Mutating a nanobody against NAD(P)H-dependent oxidoreductase subunit E

The target is NAD(P)H-dependent oxidoreductase subunit E from Niameybacter sp., or possibly one domain of it.

Target sequence: MEVKVCVGSACYVKGSHEVIEELHEFIKMYHLEKQVVLKAAFCLGHCTEAVSVEIDGTVYGVPKEGVKDFFDQQIYRSVRPCK

Starting nanobody, numbered sequentially rather than by an antibody scheme: QVQLVESGGGLVQPGGSLRLSCAASGFTSKILDMGWYRQAPGKQRELVARFGFGDATDYADSVKGRFTISGDNAKNTVYLQMNSLKPEDTAVYYCNALTVDEDDGGRLYHYWGQGTQVTVSS

Here is the predicted structure of the unmutated complex.
């Protein structure tokens, strides 16, 4: 599963590093290093008030305070091999 | 081999100053930013300061006006100048780097140094 996080200067001031750091910590915490990979994006073509994150062509606005909810809803539930 | 090497930690009296350095070596991927975190005993690791290789800086509220982060792009090195040190600044200070590997489809990595002890006491 590829999760692309905008690292352009506009997203940097909105907290893209914090989003990436928290996502890496959650991926490590749940042992998903082999299922989830974070990749840089420099232009996602969407202006948002939050950090732009793309999964499978869908762009989400992720505020730095909402990373856990985003991870739970869009990453963890999608990559669990066992229910 | 990829390394982040911290230096400049030590014991200092309150009101004193220290300068931390973190040198990155062995990186084949692009470094997007570098920064400093700290962890005091019994506390969570917290961001202190971050320096992006686009002139962007970010500071924790508790260190604004006292700490200054700067970078040397030619050496892949970041510095933390810590002035007016307080006992509350006592912690292990960790260097961090965020990188992108363009040969691996733009994959993002975090790297951490070993940490350097900073102790502020009389």
């Amino acid at each position: 599963m590829e999760v692309k996080v905008c690292v352009g200067s506009a997203c940097y001031v909105k907290g893209s590093h914090e989003v990436i750091e928290e996502l890496h910590e959650f991926i490590k915490m749940y042992h998903l290093e082999k299922q989830v990979v974070l990749k840089a994006a420099f232009c996602l073509g969407h202006c948002t008030e939050a950090v732009s994150v793309e999964i499978d062509g869908t762009v989400y606005g992720v505020p730095k305070e909402g990373v856990k909810d985003f991870f739970d809803q869009q990453i963890y539930r999608s990559v669990r091999p066992c229910k | 081999q990829v390394q982040l090497v911290e230096s400049g930690g030590g014991l200092v009296q309150p009101g004193g100053s220290l300068r931390l350095s973190c040198a990155a070596s062995g990186f084949t991927s692009k470094i997007l930013d570098m920064g400093w975190y700290r962890q005091a005993p019994g506390k969570q690791r917290e961001l202190v300061a971050r320096f992006g290789f686009g002139d962007a800086t970010d500071y924790a509220d508790s260190v604004k006006g006292r700490f200054t982060i700067s970078g040397d792009n030619a050496k892949n090195t970041v510095y933390l100048q810590m002035n007016s040190l307080k006992p509350e600044d006592t912690a292990v200070y960790y260097c961090n780097a965020l990188t992108v590997d363009e040969d691996d489809g733009g994959r993002l990595y975090h790297y951490w140094g070993q940490g350097t002890q900073v102790t502020v006491s009389s």

All structures and binding effects here are computed estimates that experiments would have to confirm.

1. Would R50→I/L98→Q be a gain or a loss for binding? A large predicted loss, so the starting design stays. Binder R50, in CDR2, hydrogen-bonds to target H17 and forms a salt bridge with target E21, while L98, in CDR3, rests against target H17 and I20. The variant cannot be placed reliably on the target, and neither mutation can be blamed alone.

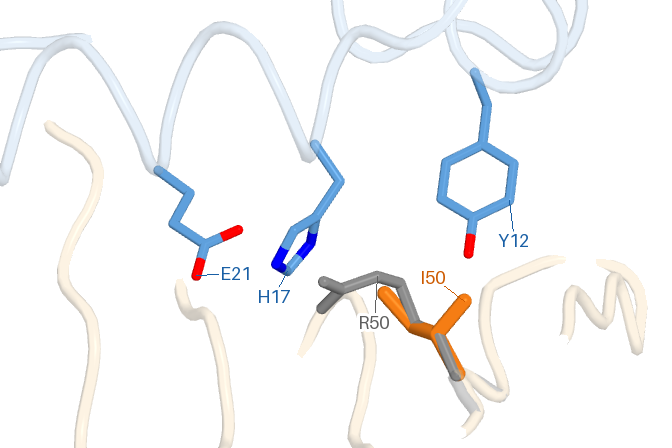
R50→I overlaid on the earlier pose, with the old side chain gray, the new one orange and target Y12, H17 and E21 blue. These views use one predicted model apiece and draw its polar contacts as dashes; a bond that most other predictions lack is treated as absent in the text.

2. How does D33→G change affinity? It probably raises it, and the mutation is kept. This CDR1 position gives up a hydrogen bond to target H17 and contact with target Y12. However, binder F53 now reaches target V7 and H17, and binder D58 hydrogen-bonds to target Y12. Removing the side chain may let its neighbors settle closer.

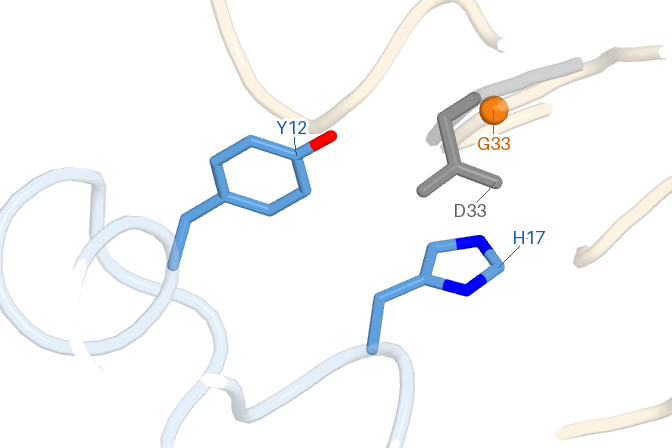
D33→G beside target Y12 and H17.

3. Would L98→I make the nanobody bind any differently from the best design so far? No, predicted binding is essentially the same, and leucine stays. Both isomers lie against target H17 and I20, suggesting that either hydrophobic shape fits. Nearby, binder N96 gains a hydrogen bond to target H17 as binder H110 loses one to target H24.

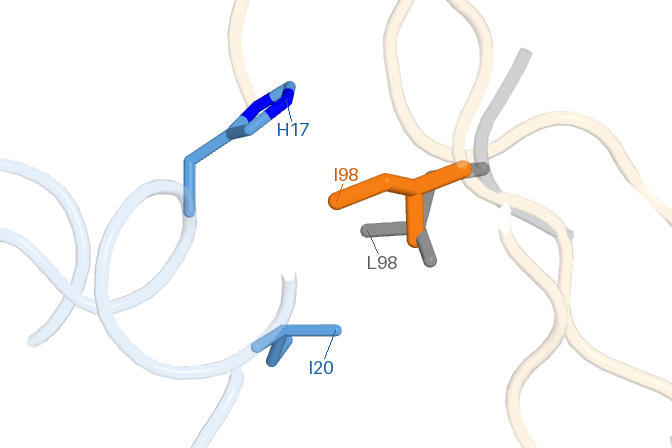
L98→I with target H17 and I20.

4. Is D58→G/H110→V worth pursuing? Yes, it is predicted to bind better, and both mutations carry forward. In CDR2, glycine drops the hydrogen bond to target Y12. In CDR3, valine still touches target E21 and H24, without histidine's hydrogen bond to the latter. Binder L47 gains contact with target E18. Shedding a negative charge near this acidic helix may help, but the mutations are not tested separately.

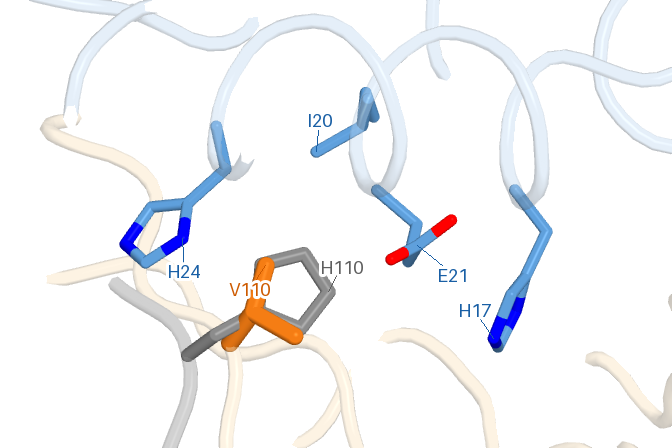
H110→V with target H17, I20, E21 and H24.

5. Does R50→N/D104→S/L108→F/V110→K bind more tightly than the best design so far? No, far less tightly in the prediction, and it is dropped. Binder D104 only grazes the target, but R50 and V110 engage its helical face, and L108, in CDR3, nestles among target I20, L38, K39 and A40. No dependable structure emerges to show which replacement does the harm.

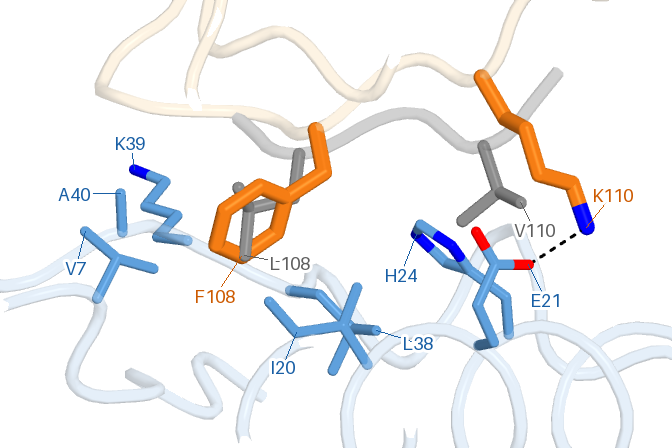
L108→F/V110→K with target V7, I20, E21, H24 and L38 to A40.

6. Would N96→H/L108→R be a gain or a loss? A large computed loss, so neither is kept. In CDR3, N96 hydrogen-bonds to target H17, and L108 occupies a largely nonpolar patch between the target's helix and strand. Burying arginine's charge there could be costly, though the variant's binding geometry is uncertain and histidine may contribute.

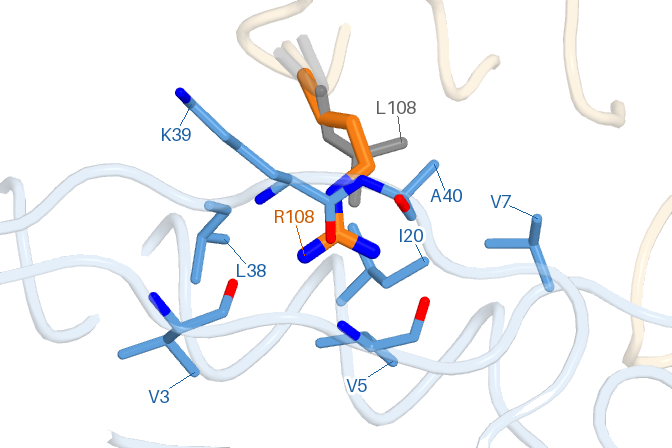
L108→R overlaid on the earlier pose, near target V5, I20 and L38 to A40.

7. What does G33→W do to affinity? It probably lowers it, so glycine stays. Tryptophan spreads across target V7, Y12, S16, H17 and I20, where glycine hardly makes contact. Yet binder R50 loses its hydrogen bonds to the backbone of target Y12 and V13. Bulk here seems to add contact at its neighbors' expense.

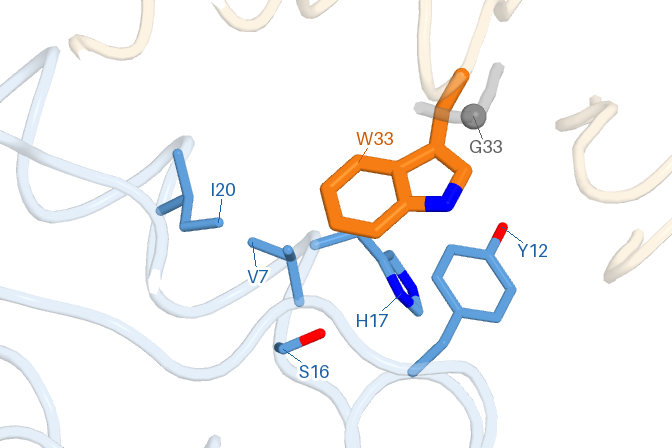
G33→W with target V7, Y12, S16, H17 and I20.

8. Would D55→L/L108→Y bind any differently? Yes, more weakly in the model, and it is set aside. In CDR2, leucine reaches target S9 and Y12, whereas aspartate has no lasting contact. Binder Y108 keeps leucine's partners and adds packing and a hydrogen bond to the backbone of target V5. These added contacts do not explain the decline.

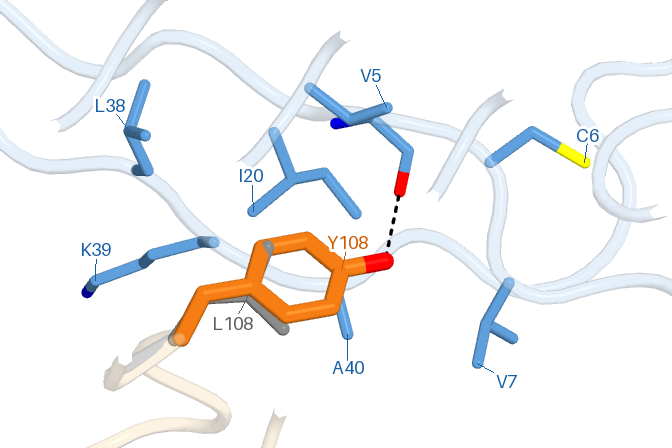
L108→Y with target V5 to V7, I20 and L38 to A40.

9. Is L98→M/L108→M worth pursuing? No, it is expected to bind worse, and both leucines stay. The methionines retain the old contacts, with binder M98 also reaching target E21 and binder M108 reaching target V5. Binder R50 and V110 each lose some packing. Methionine's greater flexibility may make it costlier to hold in place, though neither site is isolated here.

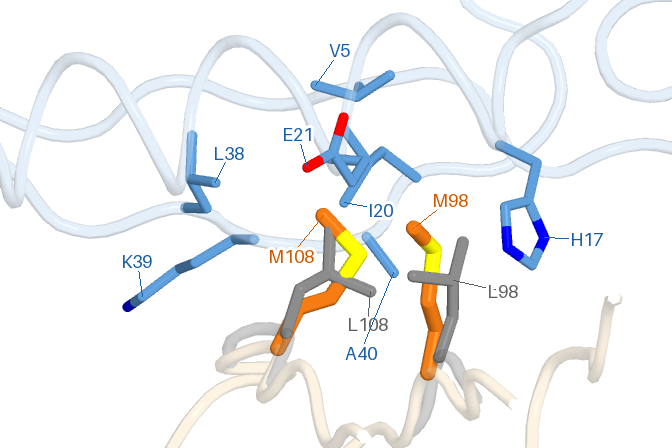
L98→M/L108→M with target V5, H17, I20, E21 and L38 to A40.

10. Does F51→L bind more tightly than the best design so far? No, about as tightly by prediction, so phenylalanine remains. This CDR2 residue hydrogen-bonds to target Y12 through its own backbone, which leucine does too. That probably explains why the swap matters little.

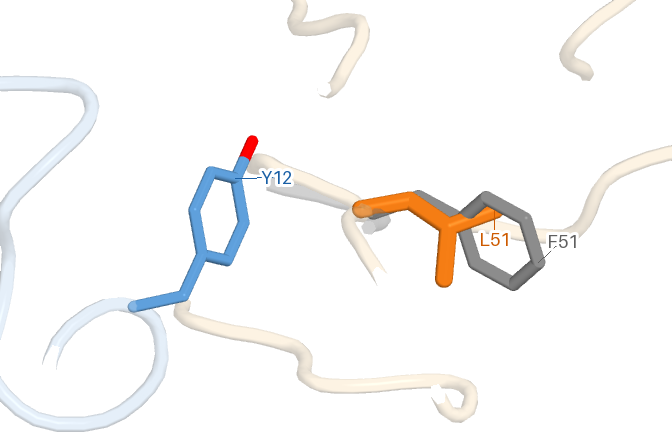
F51→L beside target Y12.

11. Would L32→M/D55→Q/G106→D/L108→R be a gain or a loss? A large predicted loss, and all are discarded. Beforehand, binder L32 in CDR1 touches target V7, binder D55 has no stable partner, and binder G106 and L108 pair with the backbone of target A40 and L38. The variant has no trustworthy placement. L108→R, shared with trial 6, is a suspect but is not tested alone.

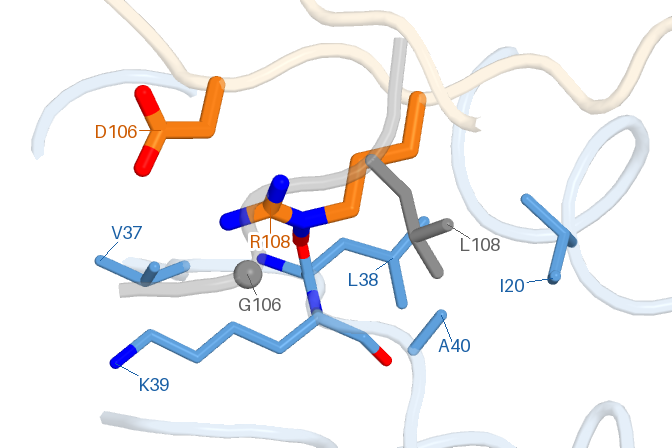
G106→D/L108→R with target I20 and V37 to A40.

12. How does G35→Q change affinity? It probably lowers it, and glycine is retained. This CDR1 glycine only brushes target H17, while glutamine hydrogen-bonds to both target Y12 and H17. Meanwhile, binder R50 loses its bond to the backbone of target Y12, and binder Y37 stops packing against target E21. As at position 33, a larger residue may crowd out useful interactions.

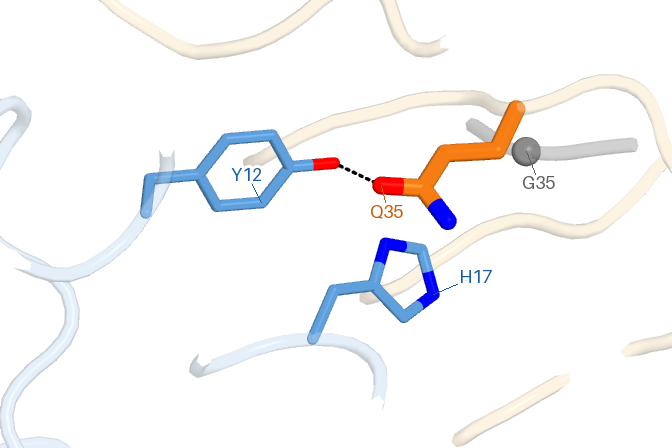
G35→Q with target Y12 and H17.

13. Would G106→E make any difference to binding? Essentially none is predicted, so it is not adopted. Both residues join CDR3 to target A40 through a hydrogen bond between backbones. That pairing evidently leaves room for a side chain, but glutamate finds no additional partner.

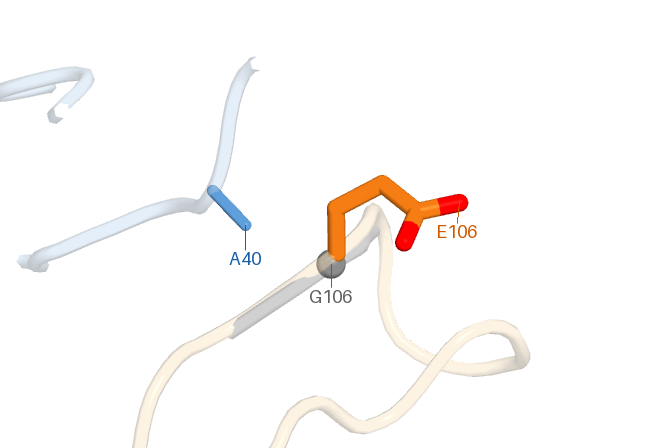
G106→E beside target A40.

14. Is R50→Y worth pursuing? Yes, it is predicted to bind better and becomes the best design so far. Tyrosine preserves arginine's hydrogen bonds to the backbone of target Y12 and V13, and its packing against target Y12 and H17. The salt bridge, by now with target E18, disappears. An aromatic ring may suit this surface better than a flexible, charged chain.

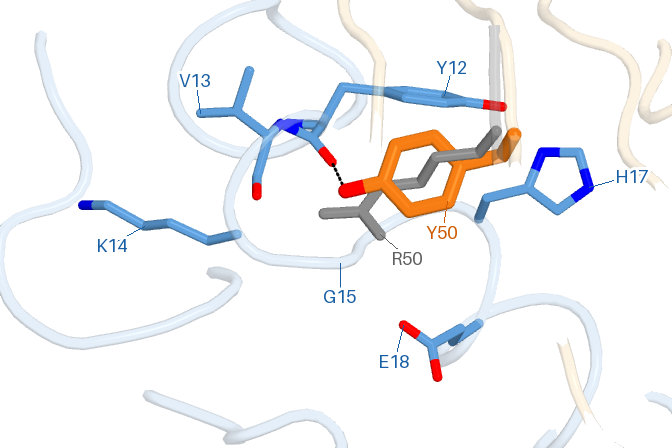
R50→Y with target Y12 to G15, H17 and E18.

15. Does L32→T/Y50→F/L98→F/L108→R bind more tightly? No, computed binding is far weaker, and the variant is dropped. These mutations alter the binder's contacts with target V7, Y12, H17, I20 and the L38 to A40 strand all at once. No reliable complex is available to explain the result, although arginine at binder position 108 again accompanies a steep fall.

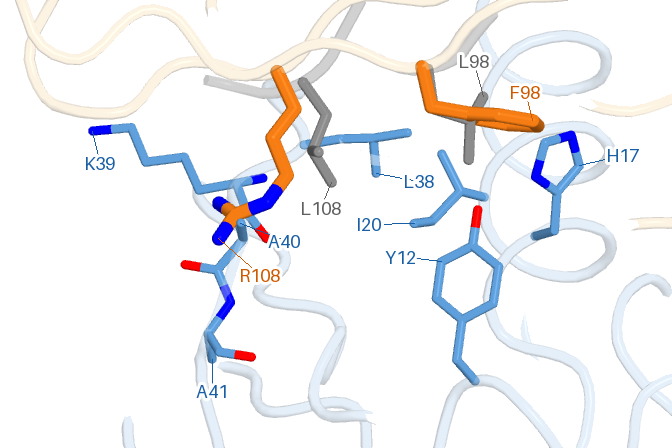
L98→F/L108→R overlaid on the earlier pose, near target Y12, H17, I20 and L38 to A41.

16. Would L32→I/G52→T/F53→S/G106→R be a gain or a loss? A predicted gain, and all four carry forward. Binder I32 still meets target V7, and T52 in CDR2 lies against target Y12, which glycine only skims. Binder position 53 has no steady contact before or after. Binder R106 keeps the backbone bond to target A40 and adds contact with target F42, while binder Y50 loses its hydrogen bonds. The new packing may account for the gain, but no single mutation can be credited.

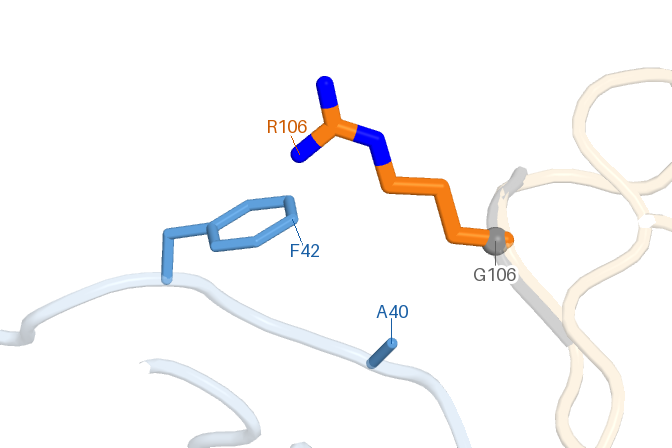
G106→R with target A40 and F42.

17. How does G33→Q/R106→A/R107→Q/L108→A change affinity? It probably lowers it sharply, and none is kept. The nanobody shifts on the target, with its Q33 hydrogen-bonding to target V7 and H17 and its Q107 still touching target V37. Binder A106 loses the bond to target A40 and contact with target F42, and binder A108 no longer reaches target I20. Crowding in CDR1 and thinner packing in CDR3 could both contribute.

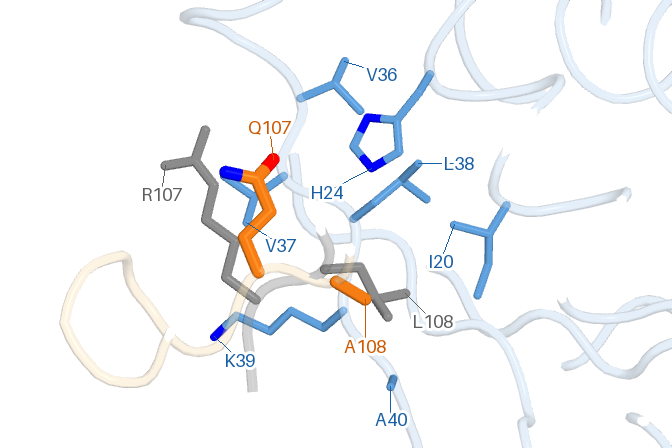
R107→Q/L108→A with target I20, H24 and V36 to A40.

18. Would Y50→F bind any differently from the best design so far? No, modelled binding is about the same, and tyrosine stays. Both rings lean on target Y12, and phenylalanine also touches target V13. Tyrosine makes no hydrogen bond to the target at this stage, so its hydroxyl appears dispensable.

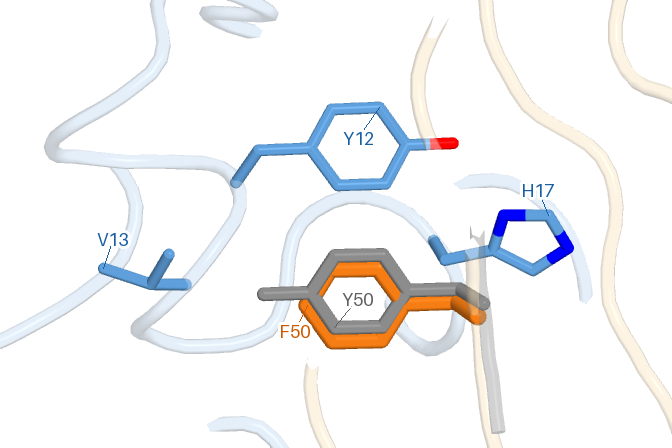
Y50→F with target Y12, V13 and H17.

The best design overall comes from trial 16. It carries L32→I/D33→G/R50→Y/G52→T/F53→S/D58→G/G106→R/H110→V and is predicted to bind far better than the starting nanobody, with a confidently modelled interface.

Final sequence: QVQLVESGGGLVQPGGSLRLSCAASGFTSKIIGMGWYRQAPGKQRELVAYFTSGDATGYADSVKGRFTISGDNAKNTVYLQMNSLKPEDTAVYYCNALTVDEDDGRRLYVYWGQGTQVTVSS

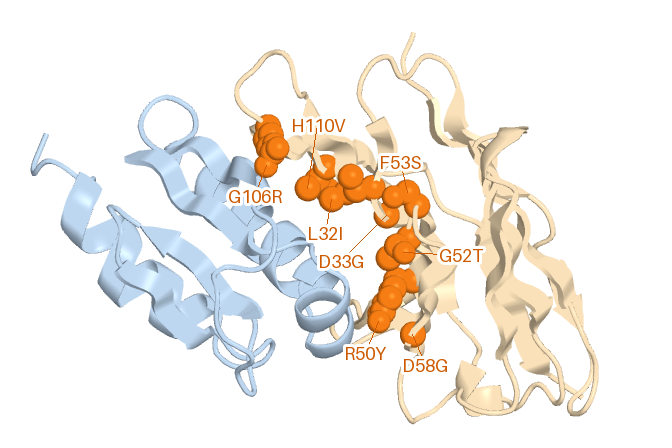
The final complex, with the target pale blue, the binder pale orange and side chains that differ from the start as orange spheres.

What does this target want from a binder? Along the target's strand, the predictions favor backbone pairing from binder positions 106 and 108 to target A40 and L38. Position 106 accepts glycine, glutamate or arginine. Leucine is the safest choice at 108, since every variant replacing it fares worse, though always with other mutations present.

On the target's helical face, the predictions favor an aromatic ring at binder position 50 against target Y12, and leucine or isoleucine at binder position 98 against target H17 and I20. Binder N96 and framework residues Y37, R45, L47 and W112 add contacts around target H17, E18 and E21. Binder I32, T52, G58 and V110 are supported only as parts of combined changes. The predictions also favor glycine at binder positions 33 and 35, and avoiding larger residues there, which touch more of the target but appear to displace their neighbors.